# A nanobody against a bacterial type-4 uracil-DNA glycosylase

The target was a bacterial type-4 uracil-DNA glycosylase, a DNA repair enzyme. Every structure and binding outcome here was computed rather than measured.

Target sequence (possibly a single domain): MYTREELMEIVSERVKKCTACPLHLNRTNVVVGEGNLDTRIVFVGEGPGEEEDKTGRPFVGRAGMLLTELLRESGIRREDVYICNVVKCRPPNNRTPTPEEQAACGHFLLAQIEIINPDVIVALGATALSFFVDGKKVSITKVRGNPIDWLGGKKVIPTFHPSYLLRNRSNELRRIVLEDIEKAKSFIKKEG

Starting nanobody: QVKLQESGGGLVQPGGSLRLSCASSVPNVKFLYLGWYRQAPGKQRELVAGILDAEITFYADSVKGRFTISRDDAKNTVFLQMNSLTTEDTAVYYCNAFRTSGGGLAQYWGQGTQVTVSS

The predicted pose of the binder on its target:
């Protein structure tokens, strides 16, 4: 029986070797995820951008720096949570991954969630949301902040992707994302 | 088209054992992930165990060391060996599987099999 850390290392090695969809053809580094494997809260985005592809780390470009700021404002240190994406390889020109690419990669995300076994997952943007609703297209603006029941008693809180906030400068959108993160924190189960 | 069918549930005394099986109705389907979930009355469905392959298996903390998940890909079957059962293990046990299908990720559930641990 492997530890949580050993299991995640096995998943990481599988991702590094994966050629199940065309995204592997243009990657520099896979981006598996990073953070605290014992966390009760996981953040899931769409996929790697340019800086993530260069470094192999999730959410380190401009959108990632904004996520880190939003976490801090919510009283969350980035190192205390786990951050990852639906797809592990950068799409060319940062395009949205296709449904086929998402499906081919999605079992890694499922494994990561089950290894970590969080109480709550924050789905950052429509691509991340679609994973948790069986690939359905659902309007993020209509459902953000509303808890979705997920397998094993987990909650999923959809919210805007930080890149949307970068493109749509608004104190209101920032406030909305912070509210959604606070909602997610409310589902973290307390140890008795 | 693809149907999952659980078997092996039943009534057992505390400390006893059961072996659950789940088979696919279609022999040539390759699943990426197979799992067992359970739901006790008044509770949410929870993960019991999952398997990608022999190296990547997951267990709920409440069942670690007592339950073992395995799979036989030639038979498209997943197994759950349940030892040292307690009354807290009483639930309907569901088989779960994921595969790539039709340009998307498809999820399948069995109908469930009742496990009752009672003296």
């Amino acid at each position: 029986m492997y530890t949580r850390e050993e299991l995640m290392e096995i998943v990481s090695e599988r991702v590094k070797k994966c050629t199940a969809c065309p995204l592997h053809l243009n990657r520099t580094n896979v981006v598996v995820g990073e953070g605290n494997l014992d966390t009760r809260i996981v953040f899931v985005g769409e996929g790697p951008g340019e800086e993530e592809d260069k470094t192999g780390r999730p959410f380190v470009g401009r959108a990632g720096m904004l996520l880190t700021e939003l976490l801090r404002e919510s009283g969350i240190r980035r190192e205390d949570v786990y951050i990852c994406n639906v797809v592990k390889c950068r799409p060319p020109n940062n395009r949205t991954p296709t449904p086929e690419e998402q499906a081919a990669c999605g079992h890694f995300l499922l494994a990561q969630i089950e290894i970590i076994n969080p109480d709550v997952i924050v789905a950052l943007g429509a691509t991340a949301l679609s994973f948790f609703v069986d690939g359905k297209k659902v309007s993020i603006t209509k459902v953000r902040g509303n808890p979705i029941d997920w397998l094993g008693g987990k909650k999923v809180i959809p919210t805007f992707h930080p890149s949307y906030l970068l493109r749509n400068r608004s104190n209101e959108l920032r406030r909305i994302v912070l509210e959604d993160i606070e909602k997610a924190k409310s589902f973290i189960k307390k140890e008795g | 088209q693809v149907k999952l069918q659980e078997s092996g549930g039943g009534l057992v005394q505390p400390g006893g054992s059961l072996r659950l099986s789940c088979a696919s109705s279609v022999p040539n389907v390759k699943f990426l992930y197979l799992g067992w979930y359970r739901q006790a009355p008044g509770k949410q469905r929870e993960l019991v165990a999952g398997i990608l392959d022999a190296e990547i298996t997951f267990y709920a903390d409440s069942v670690k060391g007592r339950f073992t998940i395995s799979r036989d890909d030639a038979k498209n079957t997943v197994f759950l060996q349940m030892n040292s059962l307690t009354t807290e293990d009483t639930a309907v046990y569901y088989c779960n599987a994921f595969r790539t299908s039709g340009g998307g990720l498809a999820q399948y559930w069995g109908q469930g099999t009742q496990v009752t641990v009672s003296s």

Numbering runs sequentially along each chain, without an antibody scheme. The nanobody lay across the target helix bearing H107, L110 and E114. Its CDR1 residues L32 and Y33 rested on that helix, while D53 and E55 in CDR2 formed salt bridges with target R14. CDR3 reached target A103, F131 and D134, and framework residues Y37 and W109 covered target L151.

Each candidate was made from, and compared with, the best design so far, called the baseline. Replacements always refer to the binder.

## 1. D53E + L105H

D53 paired with target R14, and L105 in CDR3 rested against target A103, G106 and F131. Together, the replacements were predicted to be beneficial and formed the new baseline.

E53 kept the salt bridge, met target F108 and hydrogen-bonded to H107, while H105 lay against D134. Glutamate's extra reach may have helped, though either replacement could explain the gain.

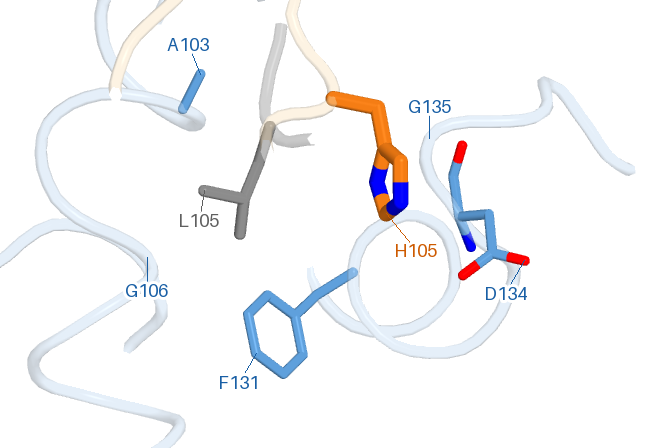
L105H near target A103, F131 and D134, with the old side chain gray, the new one orange and target residues blue. Dashes in these pictures mark polar contacts in a single prediction; the description keeps to bonds found in a majority of the models.

## 2. Y33Q + T100I

Y33 lay against target L110, and T100 in CDR3 against target A104. The calculation strongly disfavored this candidate, which was dropped.

No reliable binding geometry emerged. Losing the aromatic ring at 33 is a plausible cause, but cannot be separated from the change at 100.

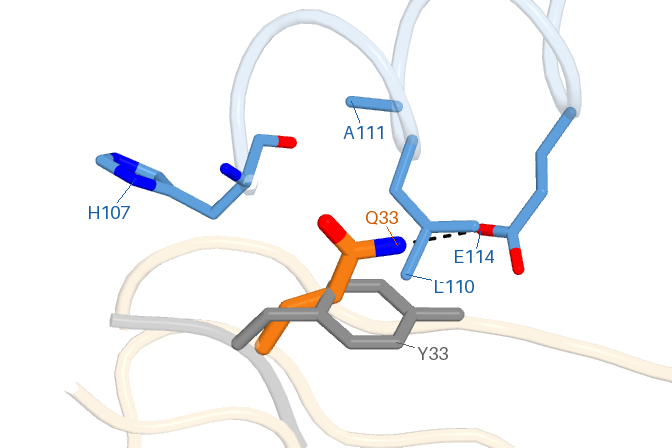
Y33Q near target H107, L110 and E114.

## 3. Y33R

Arginine alone replaced the tyrosine beside target L110. The modelled interface deteriorated, and Y33 stayed.

R33 still met L110 and added a salt bridge to target E114, but binder E53 lost its hydrogen bond to H107. A flexible charged chain probably covers this helix less well than a ring.

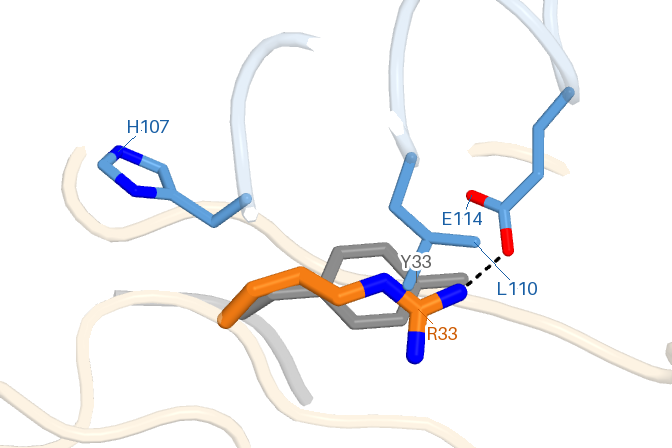
Y33R near target H107, L110 and E114.

## 4. F98N + H105K

In CDR3, F98 covered target G106 and H107, and H105 touched D134. The pair was predicted to be highly deleterious and was discarded.

The complex could not be modelled with confidence. Small, polar asparagine may have left the helix surface uncovered, although the lysine could also have contributed.

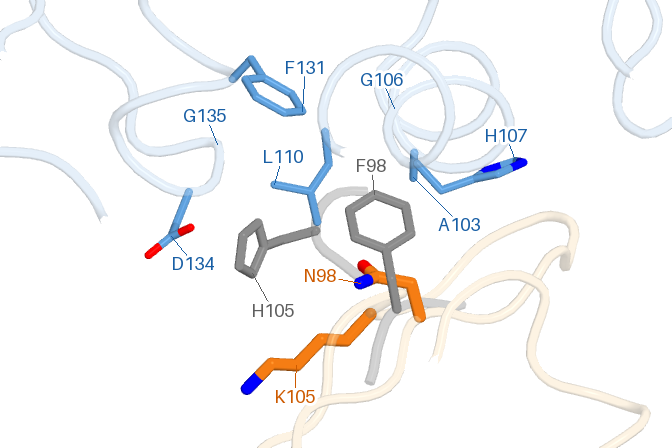
F98N + H105K near target G106, H107 and D134.

## 5. Y33K + L52F + F58L

Y33 contacted target L110. In CDR2, L52 met target H107 and A111, and F58 met L7. The combination was expected to hurt, so the baseline stood.

K33 formed a salt bridge with target E114, F52 lay against L110 and A111, and L58 touched E114 and I115. Binder F98 moved from G106 and H107 to L110. As with arginine, a salt bridge from position 33 did not ensure a gain, though blame here cannot be assigned.

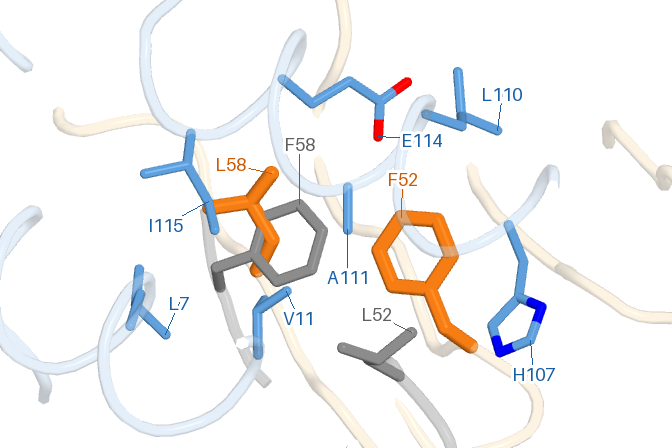
L52F + F58L near target L7, H107, A111 and E114.

## 6. E53Q + T100F

E53 engaged target R14, H107 and F108, while T100 touched A104. The modelled interface deteriorated sharply, and neither replacement was kept.

Q53 only grazed R14, and F100 rested on target A103. Glutamine resembles glutamate in shape but cannot form a salt bridge, so the lost charge is a likely factor, possibly alongside the added bulk at 100.

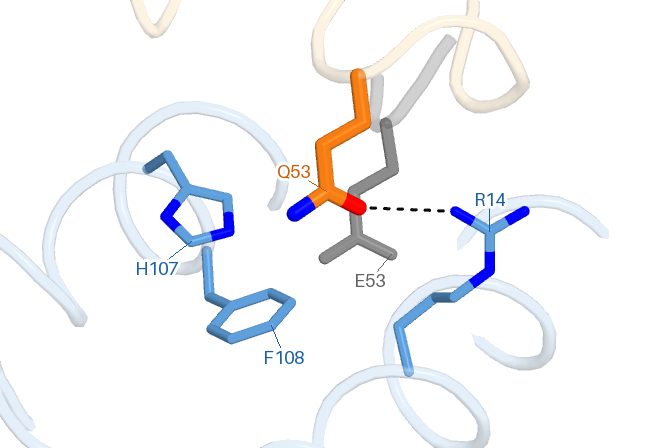
E53Q near target R14, H107 and F108.

## 7. T100W

Tryptophan replaced the threonine beside target A104. This was predicted to be harmful, and T100 remained.

W100 touched the same alanine and found no new partner. The large ring seemingly had little to gain here, but the contacts do not explain the decline.

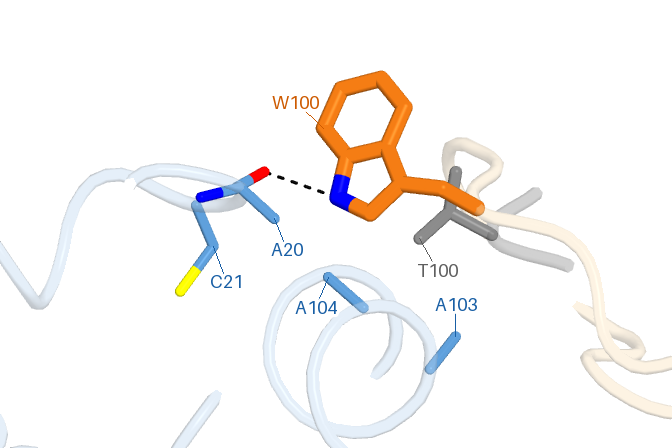
T100W near target A103 and A104.

## 8. N96V

N96, at the base of CDR3, only brushed target L110. The calculation disfavored valine, leaving the baseline unchanged.

V96 had no consistent target partner, while binder F98 lost G106 and H105 lost D134. Asparagine may help hold the loop in shape.

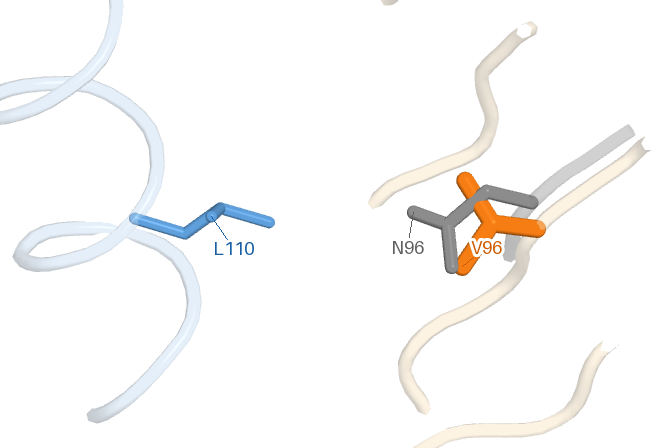
N96V near target L110.

## 9. F58P + T100Q

F58 rested against target L7, and T100 against A104. The candidate was predicted to be neutral and was not adopted.

The nanobody shifted, placing P58 against target E114 and I115 and Q100 against A103. Framework contacts were both gained and lost, perhaps cancelling out.

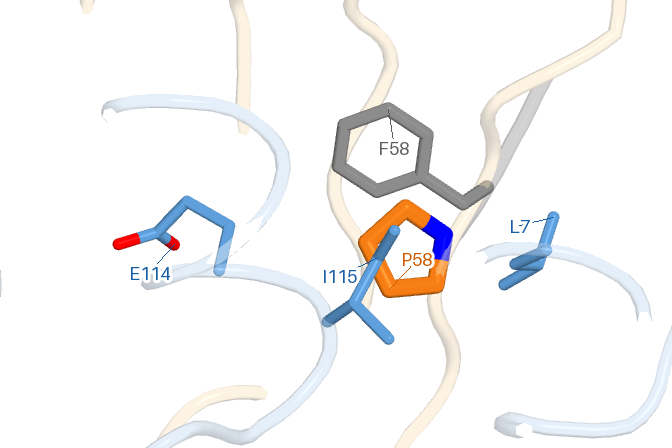
F58P near target L7, E114 and I115.

## 10. S101G

S101 in CDR3 made only glancing contact with target E100. Glycine was expected to help and entered the baseline.

G101 had no lasting contact itself. Elsewhere, binder F98 gained L110, A106 gained A103 and R45 gained L151, while H105 loosened from D134. Glycine permits backbone angles that serine resists, which may have let the loop settle better.

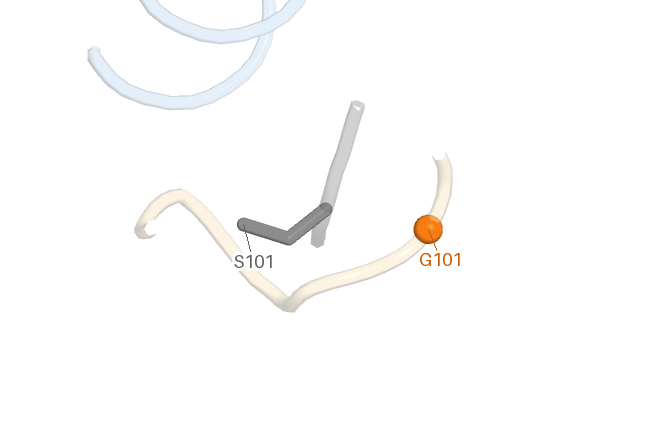
S101G with the old binder laid onto the new pose and no target residue close enough to draw.

## 11. I56L + F58Y + Q107F

In CDR2, I56 met target I10 and R14, and F58 met L7 and A111. Q107 in CDR3 skimmed target L110 and D134. The modelled interface improved, and all three were carried forward.

L56 lay against L7 and I10, and F107 against L110 and L151. Y58 kept the old contacts, added I115 and hydrogen-bonded to E114, as did binder Y33 and Y37. Better nonpolar coverage and hydroxyl groups around the target's carboxylate are plausible reasons, though no replacement was tested alone.

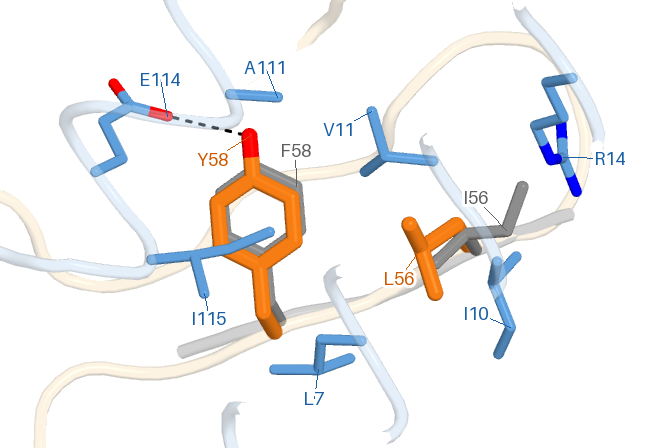
F58Y + I56L near target L7, I10, E114 and I115.

## 12. L32F

L32 in CDR1 sat against target A104 and H107. Phenylalanine was predicted to be severely harmful and was rejected.

The calculation found no dependable placement for the nanobody. The rigid ring may simply not fit where leucine did.

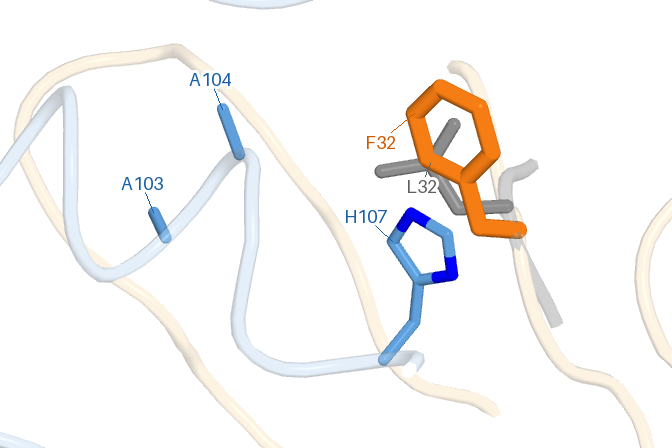
L32F near target A103, A104 and H107.

## 13. H105R

H105 now touched target D134 only lightly. Arginine was predicted to be neutral, so histidine stayed.

R105 remained just as marginal, forming no salt bridge despite its charge. This tolerance hints that F98N was the greater problem in candidate 4, although that baseline differed.

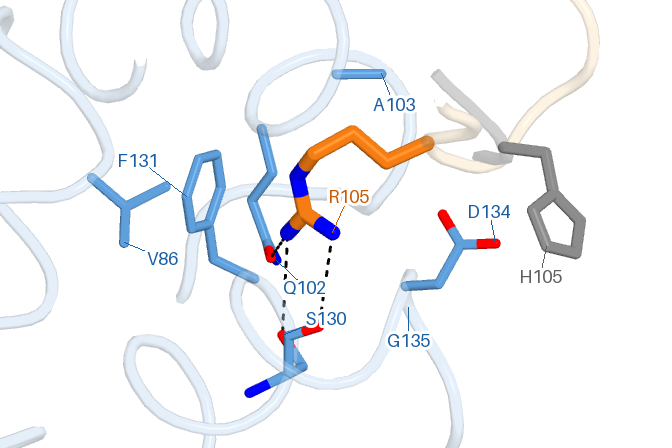
H105R near target F131 and D134.

## 14. F98Y

F98 covered target G106, H107 and F131. The calculation favored tyrosine, which joined the baseline.

Y98 lay against target A103, G106, H107 and L110 and hydrogen-bonded to the A103 backbone, while binder F107 picked up F131. The hydroxyl probably anchored the ring without sacrificing its coverage.

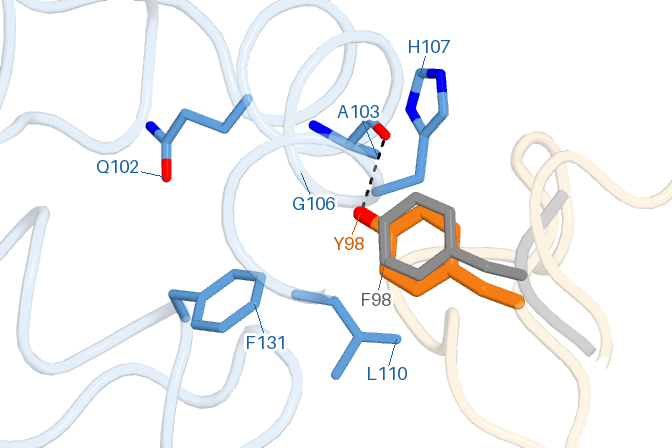
F98Y near target A103, G106, H107 and L110.

## 15. Y98F + A106D

Y98 lay along the helix, bonded to target A103, and the backbone of A106 in CDR3 hydrogen-bonded to target D134. The pair was expected to hurt badly and was discarded.

No trustworthy complex was obtained. Since Y98F merely restored the previous baseline, A106D accounts for the further collapse, probably by placing a negative charge beside D134.

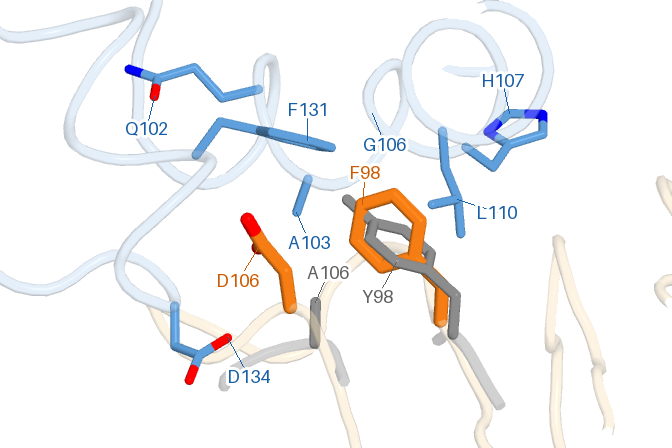
Y98F + A106D near target A103, H107 and D134.

## The final design

Candidate 14 was the best overall, carrying D53E + I56L + F58Y + F98Y + S101G + L105H + Q107F. Its interface was modelled confidently and predicted to be far better than the starting one.

Final nanobody: QVKLQESGGGLVQPGGSLRLSCASSVPNVKFLYLGWYRQAPGKQRELVAGILEAELTYYADSVKGRFTISRDDAKNTVFLQMNSLTTEDTAVYYCNAYRTGGGGHAFYWGQGTQVTVSS

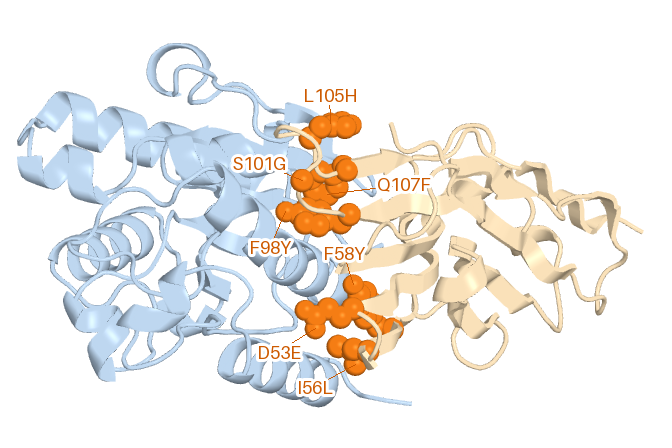
The whole final complex, with the target pale blue, the binder pale orange and side chains that differ from the start as orange spheres.

## What this target wants

The predictions favor aromatic coverage of the target helix from A103 to I115, with hydroxyls where polar partners lie. Tyrosines at binder positions 33, 37 and 58 surround target E114, and tyrosine at 98 reaches the A103 backbone. Acidic residues at 53 and 55 complement target R14. Leucine at 56 suits target L7 and I10, and phenylalanine at 107 suits L110, F131 and L151, although both arrived in a combined change.

The predictions also favor keeping leucine at 32, asparagine at 96 and glycine at 101, while 105 accepts histidine or arginine. They argue against large rings at 32 or 100, a positive chain in place of Y33, and aspartate at 106. On combined replacements only, they also caution against removing the charge at 53 or the ring at 98.